Engineer: What surface does this nanobody cover on its target, a bacterial DUF739 domain-containing protein?

The target sequence is: MIDVAKLKGKIAEKGTSQVKLAKILNITPKTFYDKMKKGVFTNIEIEMLVKELDIKNPMEIFFAD

The starting nanobody is: QVQLVETGGGLVQPGGSLRLSCTASGYISNLVLMNWVRQAPGKGLEWLSGIFVDLGSKYYVDSVKGRFTISRDNAKNTLYLQMNSLQPDDTAVYFCARVNGNPETGGSRIYWGQGTQVTVSS

Folding the sequences together gives this model.
């Protein structure tokens, strides 16, 4: 289960934005917002977000509970 | 249905090395991430390292960076942790964990091994 609150916190901590991350994932900002709302990203998208946001423990954010 | 078996633990002197293995039997669909976790005596679980299945990106907690190396052998369905420069505070039960995803729900499931003991003591 994705912890969206923690993910938003990491985005703010790194000084980036959902718009910038959407570009990195090669999707529109609307698609990114929808994925954040649903808490559903593909496996590749999760890996790219972990790399871009320098997330140390991916299980805490993307595979919680 | 799915069983994970860790091996390679044991007693080692400070400064020594061990290589842990985690072999899966059975099928895990939608495998996303493979991890090593440890639990020291009287403490909670500590996440050490993970490797993503698709792109192979590797991650480490700061306390083990440069000393521990995660790797895998897909042909043997095995995850490895090479541990170098071991110190007494690395003493713990070490578990592997495999995460599968569910793209329809965003849910996930974690499969755990039974653990292998690593003791670092002179």
């Amino acid at each position: 289960m994705i912890d969206v609150a923690k993910l938003k916190g990491k985005i703010a901590e790194k000084g980036t934005s959902q718009v910038k991350l959407a570009k990195i994932l090669n999707i529109t900002p609307k698609t990114f917002y929808d994925k954040m709302k649903k808490g559903v990203f593909t496996n590749i998208e999760i890996e790219m977000l972990v790399k871009e946001l320098d997330i140390k423990n991916p299980m805490e954010i993307f595979f919680a509970d | 249905q799915v069983q994970l078996v860790e091996t390679g633990g044991g007693l080692v002197q400070p400064g020594g090395s061990l290589r842990l293995s985690c072999t899966a039997s059975g099928y895990i669909s939608n495998l996303v991430l493979m991890n090593w976790v440890r639990q020291a005596p009287g403490k909670g679980l500590e996440w050490l390292s993970g490797i993503f299945v698709d792109l192979g990106s590797k991650y480490y907690v700061d306390s083990v960076k440069g000393r521990f190396t995660i790797s895998r052998d897909n042909a043997k369905n095995t995850l490895y942790l090479q541990m170098n420069s071991l110190q007494p505070d690395d003493t713990a039960v070490y578990f592997c964990a495999r995460v599968n995803g569910n793209p329809e729900t965003g849910g996930s499931r974690i499969y755990w091994g039974q653990g292998t003991q690593v003791t670092v003591s002179s």

Analyst: It covers a largely hydrophobic patch of helices and loops, with an acidic residue alongside. The structures are predicted and every outcome is computed from them, so nothing here is measured. Numbering runs sequentially along each chain, without an antibody scheme.

In the binder's CDR2, F52 rests against target I46, E47, V50 and P58, while L55, G56 and S57 hydrogen-bond to target E47. Binder V32 and L33 in CDR1 and V99 in CDR3 meet target F63, and binder N35, W47 and I110 gather around target M59.

Engineer: What does the replacement F52L do to this first working design?

Analyst: It comes out behind in the prediction and is dropped. The phenylalanine spans target I46, E47, V50 and P58, whereas the leucine variant has no reliable placement. Leucine is still hydrophobic, so the ring's size or flat shape may be what matters.

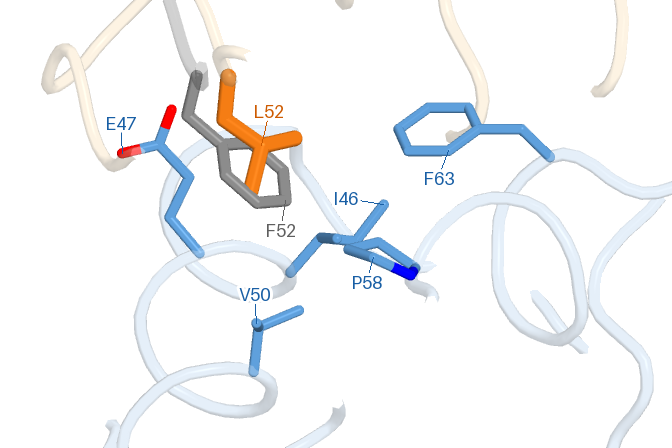
F52L is shown with the old side chain in gray, the new one in orange, and target I46, E47, V50, P58 and F63 in blue. Each close-up shows one of several predicted models, with close polar atoms joined by dashes; the description keeps to bonds found in a majority of the models.

Engineer: And S57T, in the same loop?

Analyst: That is predicted to stabilize the complex greatly, and T57 enters the working design. Like serine, threonine lies against target E47 and hydrogen-bonds to it through both backbone and side chain. Its extra methyl group may steady the loop while preserving the hydroxyl.

Elsewhere, binder Y59 moves from target V50 to P58, binder L33 leaves target P58, binder W47 leaves target N57, and binder D54 approaches the similarly charged target E47. These shifts do not clearly explain so large a gain.

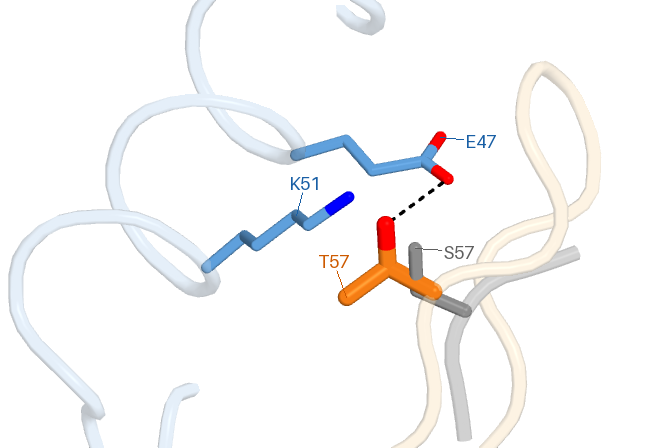
S57T is shown with target E47 and K51.

Engineer: What about T105K in CDR3?

Analyst: It comes out about level, so the working design keeps T105. Threonine only grazes target V40, and lysine finds no lasting partner, which suggests little is at stake here.

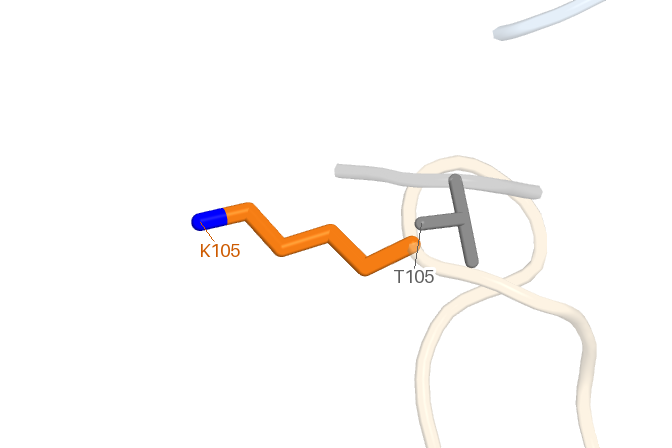
T105K is shown with the old binder laid onto the new pose and no target residue close enough to draw.

Engineer: How does V32E in CDR1 fare?

Analyst: It is expected to be a much weaker binder. Valine sits against target N43 and F63, and with glutamate the binding arrangement becomes uncertain. Burying a charge beside an aromatic ring probably costs water contacts that nothing repays. V32 stays.

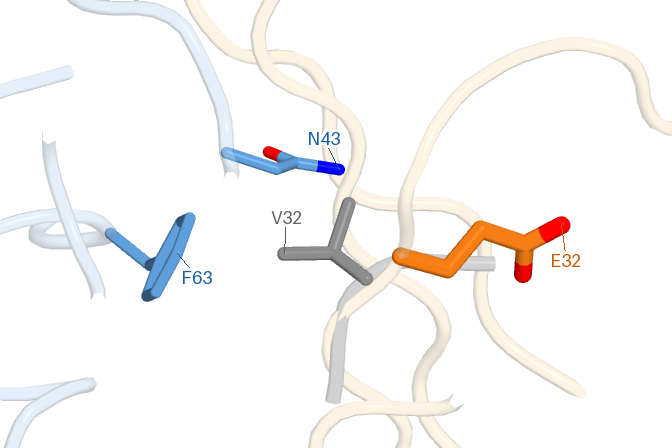
V32E appears beside target N43 and F63.

Engineer: Back in CDR2, what happens with L55D?

Analyst: It falls far behind in the prediction and is set aside. Leucine leans on target E47 and bonds to it through the backbone, but the aspartate variant cannot be placed with confidence. A likely cause is repulsion from the very glutamate this loop holds.

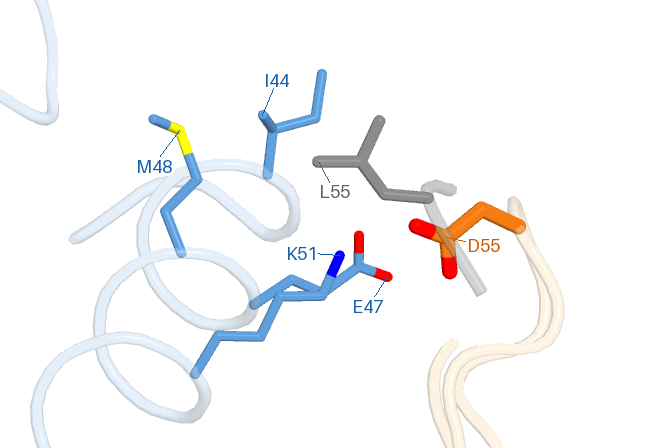
L55D is shown among target I44, E47, M48 and K51.

Engineer: What does F52M give?

Analyst: It is predicted to destabilize the complex severely, so F52 remains. In the working design the ring touches target I46, E47, V50, P58 and F63. Methionine holds none of these steadily, and the binder shifts position. A flexible chain seems a poor substitute for a broad, rigid ring.

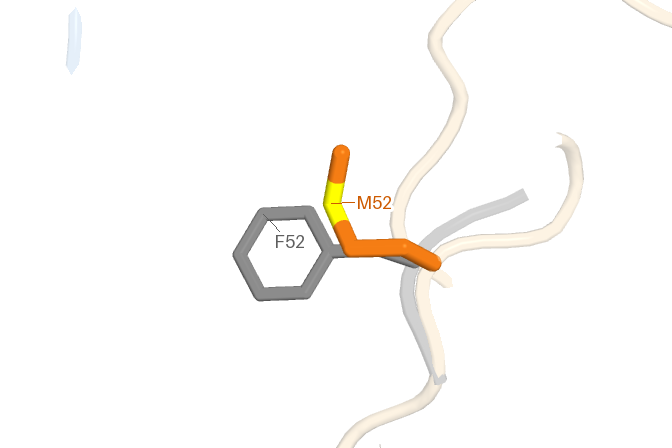
F52M is shown with the old binder laid onto the new pose and no target residue near enough to draw.

Engineer: And the step to S108L in CDR3?

Analyst: That comes out far behind in the prediction and is discarded. Serine brushes target F63, while leucine only brushes target M1. Meanwhile binder V32 loses target F63, and binder V99 loses target M59. The extra bulk may disturb neighboring packing without adding much of its own.

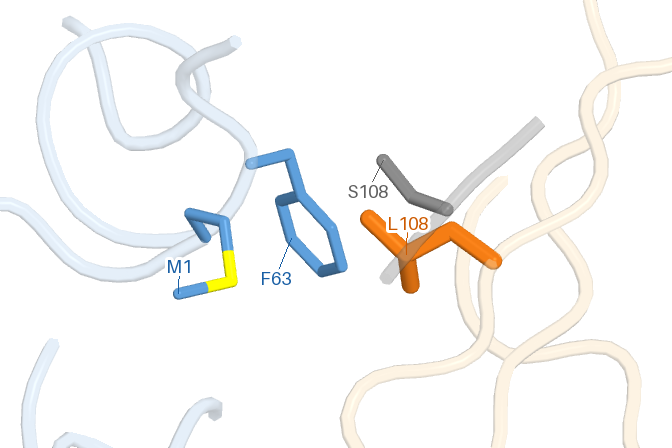
S108L is drawn with target M1 and F63.

Engineer: How about V99F, also in CDR3?

Analyst: A much weaker binder is expected, and V99 stays. Valine touches both target M59 and F63, but phenylalanine keeps only F63. The space apparently suits a compact, branched side chain better than a large ring.

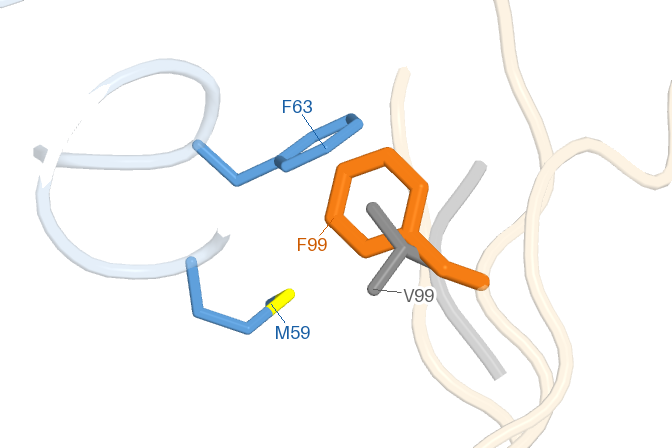
V99F is shown next to target M59 and F63.

Engineer: What if L33M in CDR1 and P103N in CDR3 come together?

Analyst: The pair is predicted to destabilize the complex sharply, and neither is kept. Binder L33 rests on target F63, and binder P103 skims target V40 and F41. The variant has no dependable pose. Altered packing or a loop loosened by losing proline could be responsible, and this step cannot separate them.

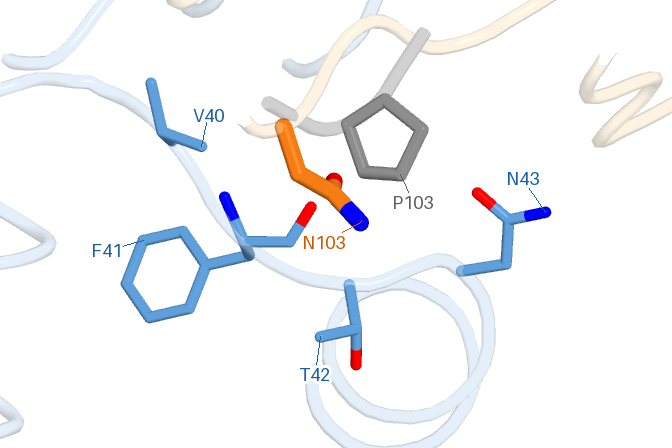
P103N is shown with target V40, F41, T42 and N43.

Engineer: And F52R with T105E?

Analyst: They come out far behind in the prediction, leaving the working design unchanged. Binder F52 covers the hydrophobic patch around target I46 and V50, while binder T105 hardly reaches target V40. The new contacts are too uncertain to read. Earlier steps make losing the ring the likelier cause, though neither replacement is isolated.

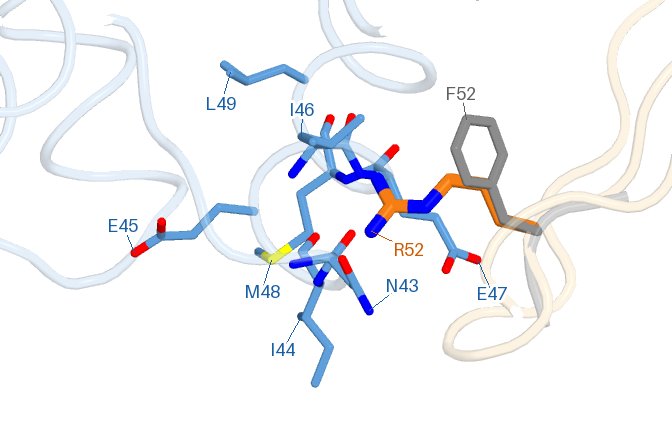
F52R is shown with the variant laid onto the earlier design's pose, beside target residues N43 through L49.

Engineer: What does L33R do alone?

Analyst: It is expected to make a far weaker binder, so L33 stays. Leucine offers target F63 a nonpolar surface, and with arginine no trustworthy pose emerges. A long, charged side chain is probably hard to accommodate in such hydrophobic surroundings.

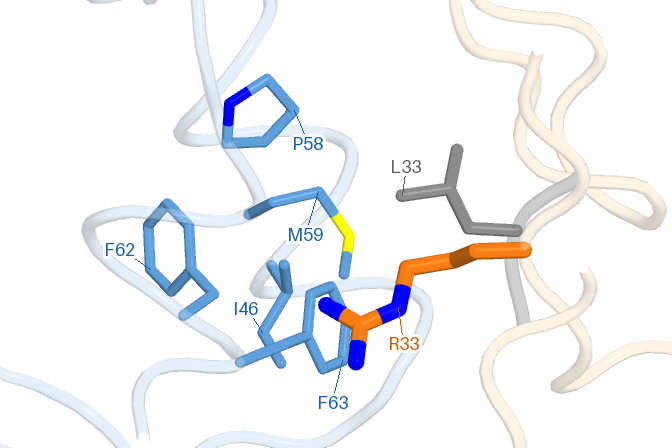
L33R is shown with the variant laid onto the earlier design's pose, near target I46, P58, M59, F62 and F63.

Engineer: How does G106K in CDR3 turn out?

Analyst: Predicted stability is essentially unchanged, and G106 is retained. Glycine makes a backbone-to-backbone hydrogen bond with target M1, whereas lysine has no persistent contact. That bond to the end of the target chain appears dispensable.

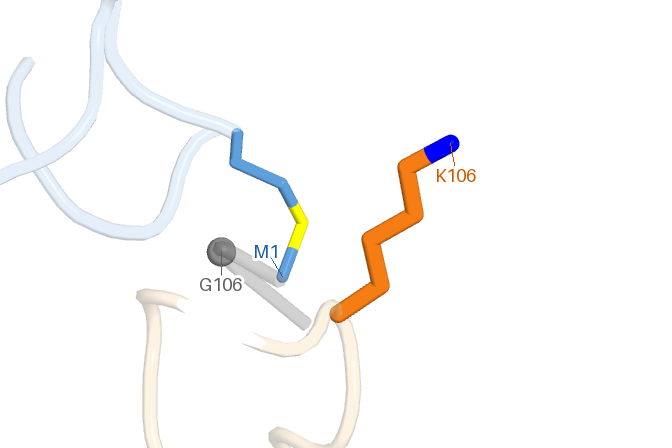
G106K is shown near target M1, with the old binder laid onto the new pose.

Engineer: And T105I?

Analyst: It comes out roughly even and is not carried forward. The faint contact with target V40 goes, and isoleucine finds no steady substitute, although binder P103 now meets target I46. Neither a positive nor a hydrophobic side chain at binder position 105 makes much difference.

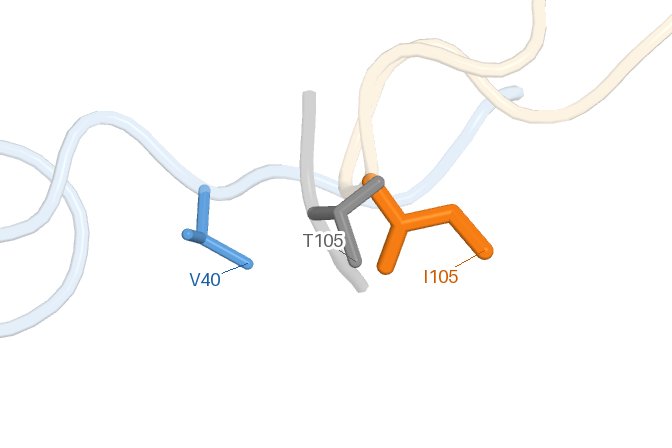
T105I is drawn with target V40.

Engineer: What about G101L in that loop?

Analyst: It is predicted to stabilize the complex, and L101 joins T57 in the working design. Glycine has no regular target contact, but leucine reaches target I2, I46 and F62. Binder L33 also picks up target M59. The new side chain plausibly covers hydrophobic surface that glycine leaves unused.

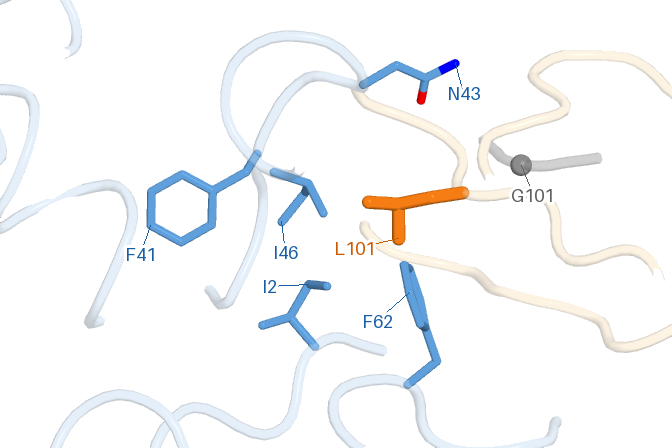
G101L is shown among target I2, F41, N43, I46 and F62.

Engineer: From there, what do F52V and L55F do together?

Analyst: They are expected to give a much weaker binder, and both are dropped. Beforehand, binder F52 contacts target I46, E47, V50 and P58, while binder L55 touches target I44 and E47 and bonds to the latter through its backbone. Afterward the placement is unreliable. That fits the other losses of F52, but L55F may contribute too.

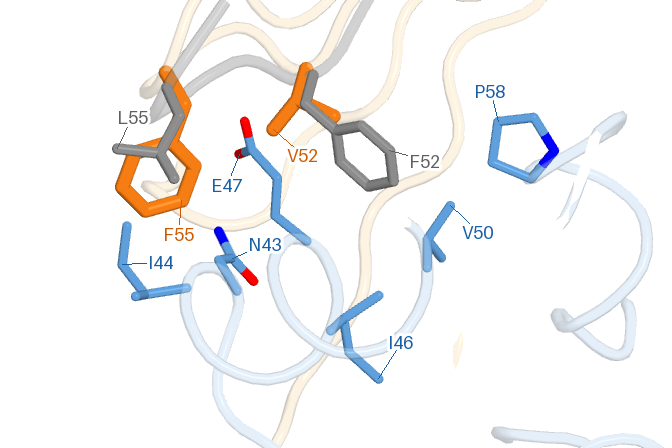
F52V and L55F are shown with the variant laid onto the earlier design's pose, beside target N43, I44, I46, E47, V50 and P58.

Engineer: And L55R together with G107S?

Analyst: This pair comes out ahead in the prediction, and the working design takes both. Arginine preserves the backbone bond and packing with target E47, and trades target I44 for M48. Binder G107 only grazes target M1, and serine there holds no lasting contact.

Binder D54 gains a hydrogen bond to target N43, binder Y59 gains target K56 and N57, and binder L33 releases target M59. A positive charge near target E47 could help, but this step alone cannot assign the credit.

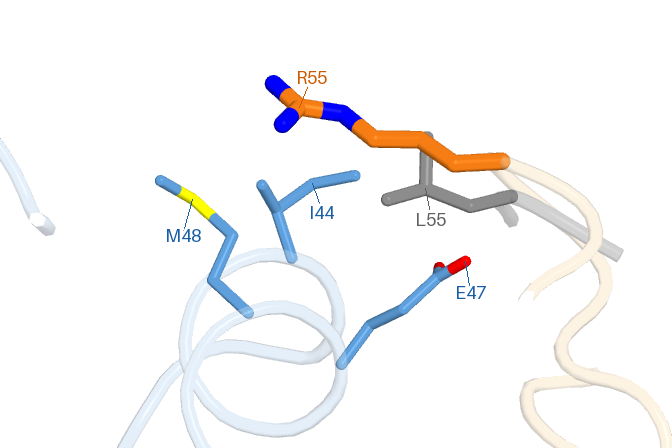
L55R is shown with target I44, E47 and M48.

Engineer: What is the effect of I110T in CDR3?

Analyst: It is predicted to destabilize the complex greatly, so I110 stays. Isoleucine lies against target M59, while the smaller, more polar threonine only skims M59 and F63. Binder W47 gains target K56, N57 and P58, but CDR2 loses ground: D54 gives up its bond to target N43, R55 its contact with target M48, and G56 its backbone bond to target E47. Packing at binder position 110 may help seat the whole interface.

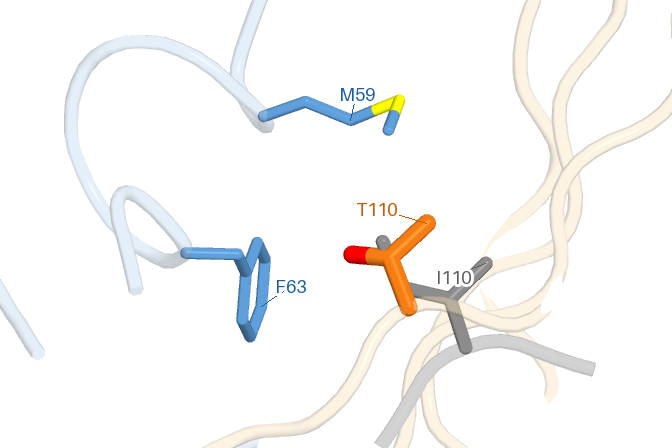
I110T appears beside target M59 and F63.

Engineer: What happens with R55L, leaving binder S107 in place?

Analyst: It comes out behind in the prediction, and R55 is kept. Leucine retains the target E47 contacts and returns from target M48 to I44, and the pose moves. Binder L31 gains a backbone bond to target N43, binder V32 meets target F62, and binder L33 swaps target F63 for M59. The bonds from binder D54 to target N43 and binder G56 to target E47 disappear. Because only position 55 changes, this step supports a benefit from arginine itself.

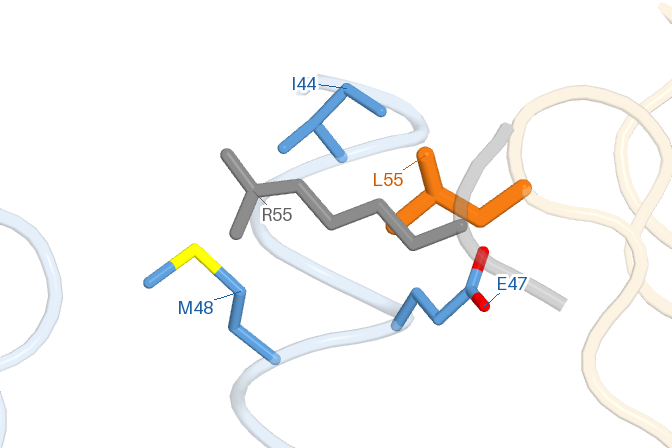
R55L is drawn with target I44, E47 and M48.

Engineer: And R55E?

Analyst: That is expected to be a far weaker binder and is not adopted. Glutamate keeps the backbone bond and packing with target E47, but loses target M48 and puts a negative charge beside E47. Binder L33 gains target M59, evidently without compensating. Electrostatics would explain the single replacements at this position: arginine is favored over neutral leucine, and both acids fare badly.

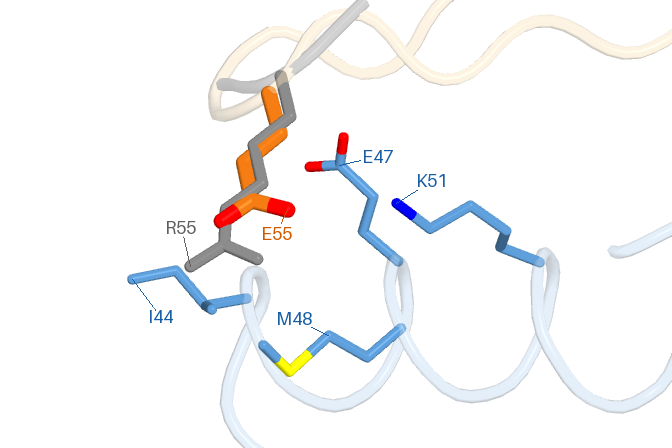
R55E is shown among target I44, E47, M48 and K51.

Engineer: Which design is best overall?

Analyst: The one carrying S57T, G101L, L55R and G107S. It comes out far ahead of the start in the prediction, and its interface is modelled with confidence.

Its sequence is: QVQLVETGGGLVQPGGSLRLSCTASGYISNLVLMNWVRQAPGKGLEWLSGIFVDRGTKYYVDSVKGRFTISRDNAKNTLYLQMNSLQPDDTAVYFCARVNLNPETGSSRIYWGQGTQVTVSS

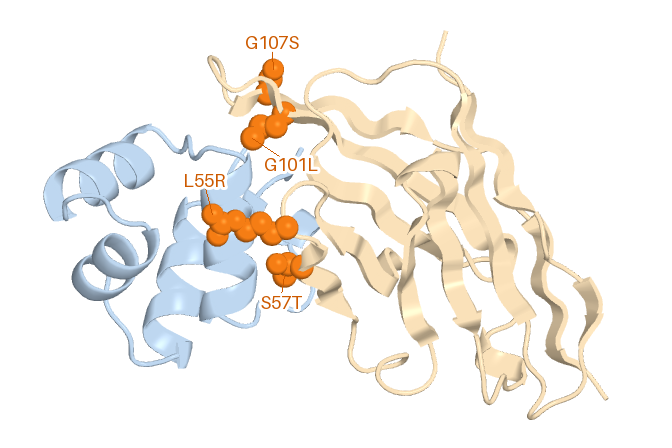
The whole final complex is shown with the target in pale blue, the binder in pale orange, and side chains that differ from the start as orange spheres.

Engineer: So what does this target want from a binder?

Analyst: The predictions favor phenylalanine at binder position 52, lying across target I46, E47, V50 and P58. Beside it they favor a loop that holds target E47 through the backbone of binder residues 55 to 57, with arginine at 55 and threonine at 57.

Around target M59 and F63, they favor well-fitted nonpolar side chains: binder V32, L33, V99 and I110, plus L101, which rests on target F63 in the final complex. Binder positions 105 and 106 tolerate the single replacements tried, and S107 has no demonstrated benefit of its own.

On the binder, the predictions argue against removing the ring at 52, placing an acid at 55, introducing charge at 32 or 33, adding bulk at 99 or 108, and making 110 smaller and more polar.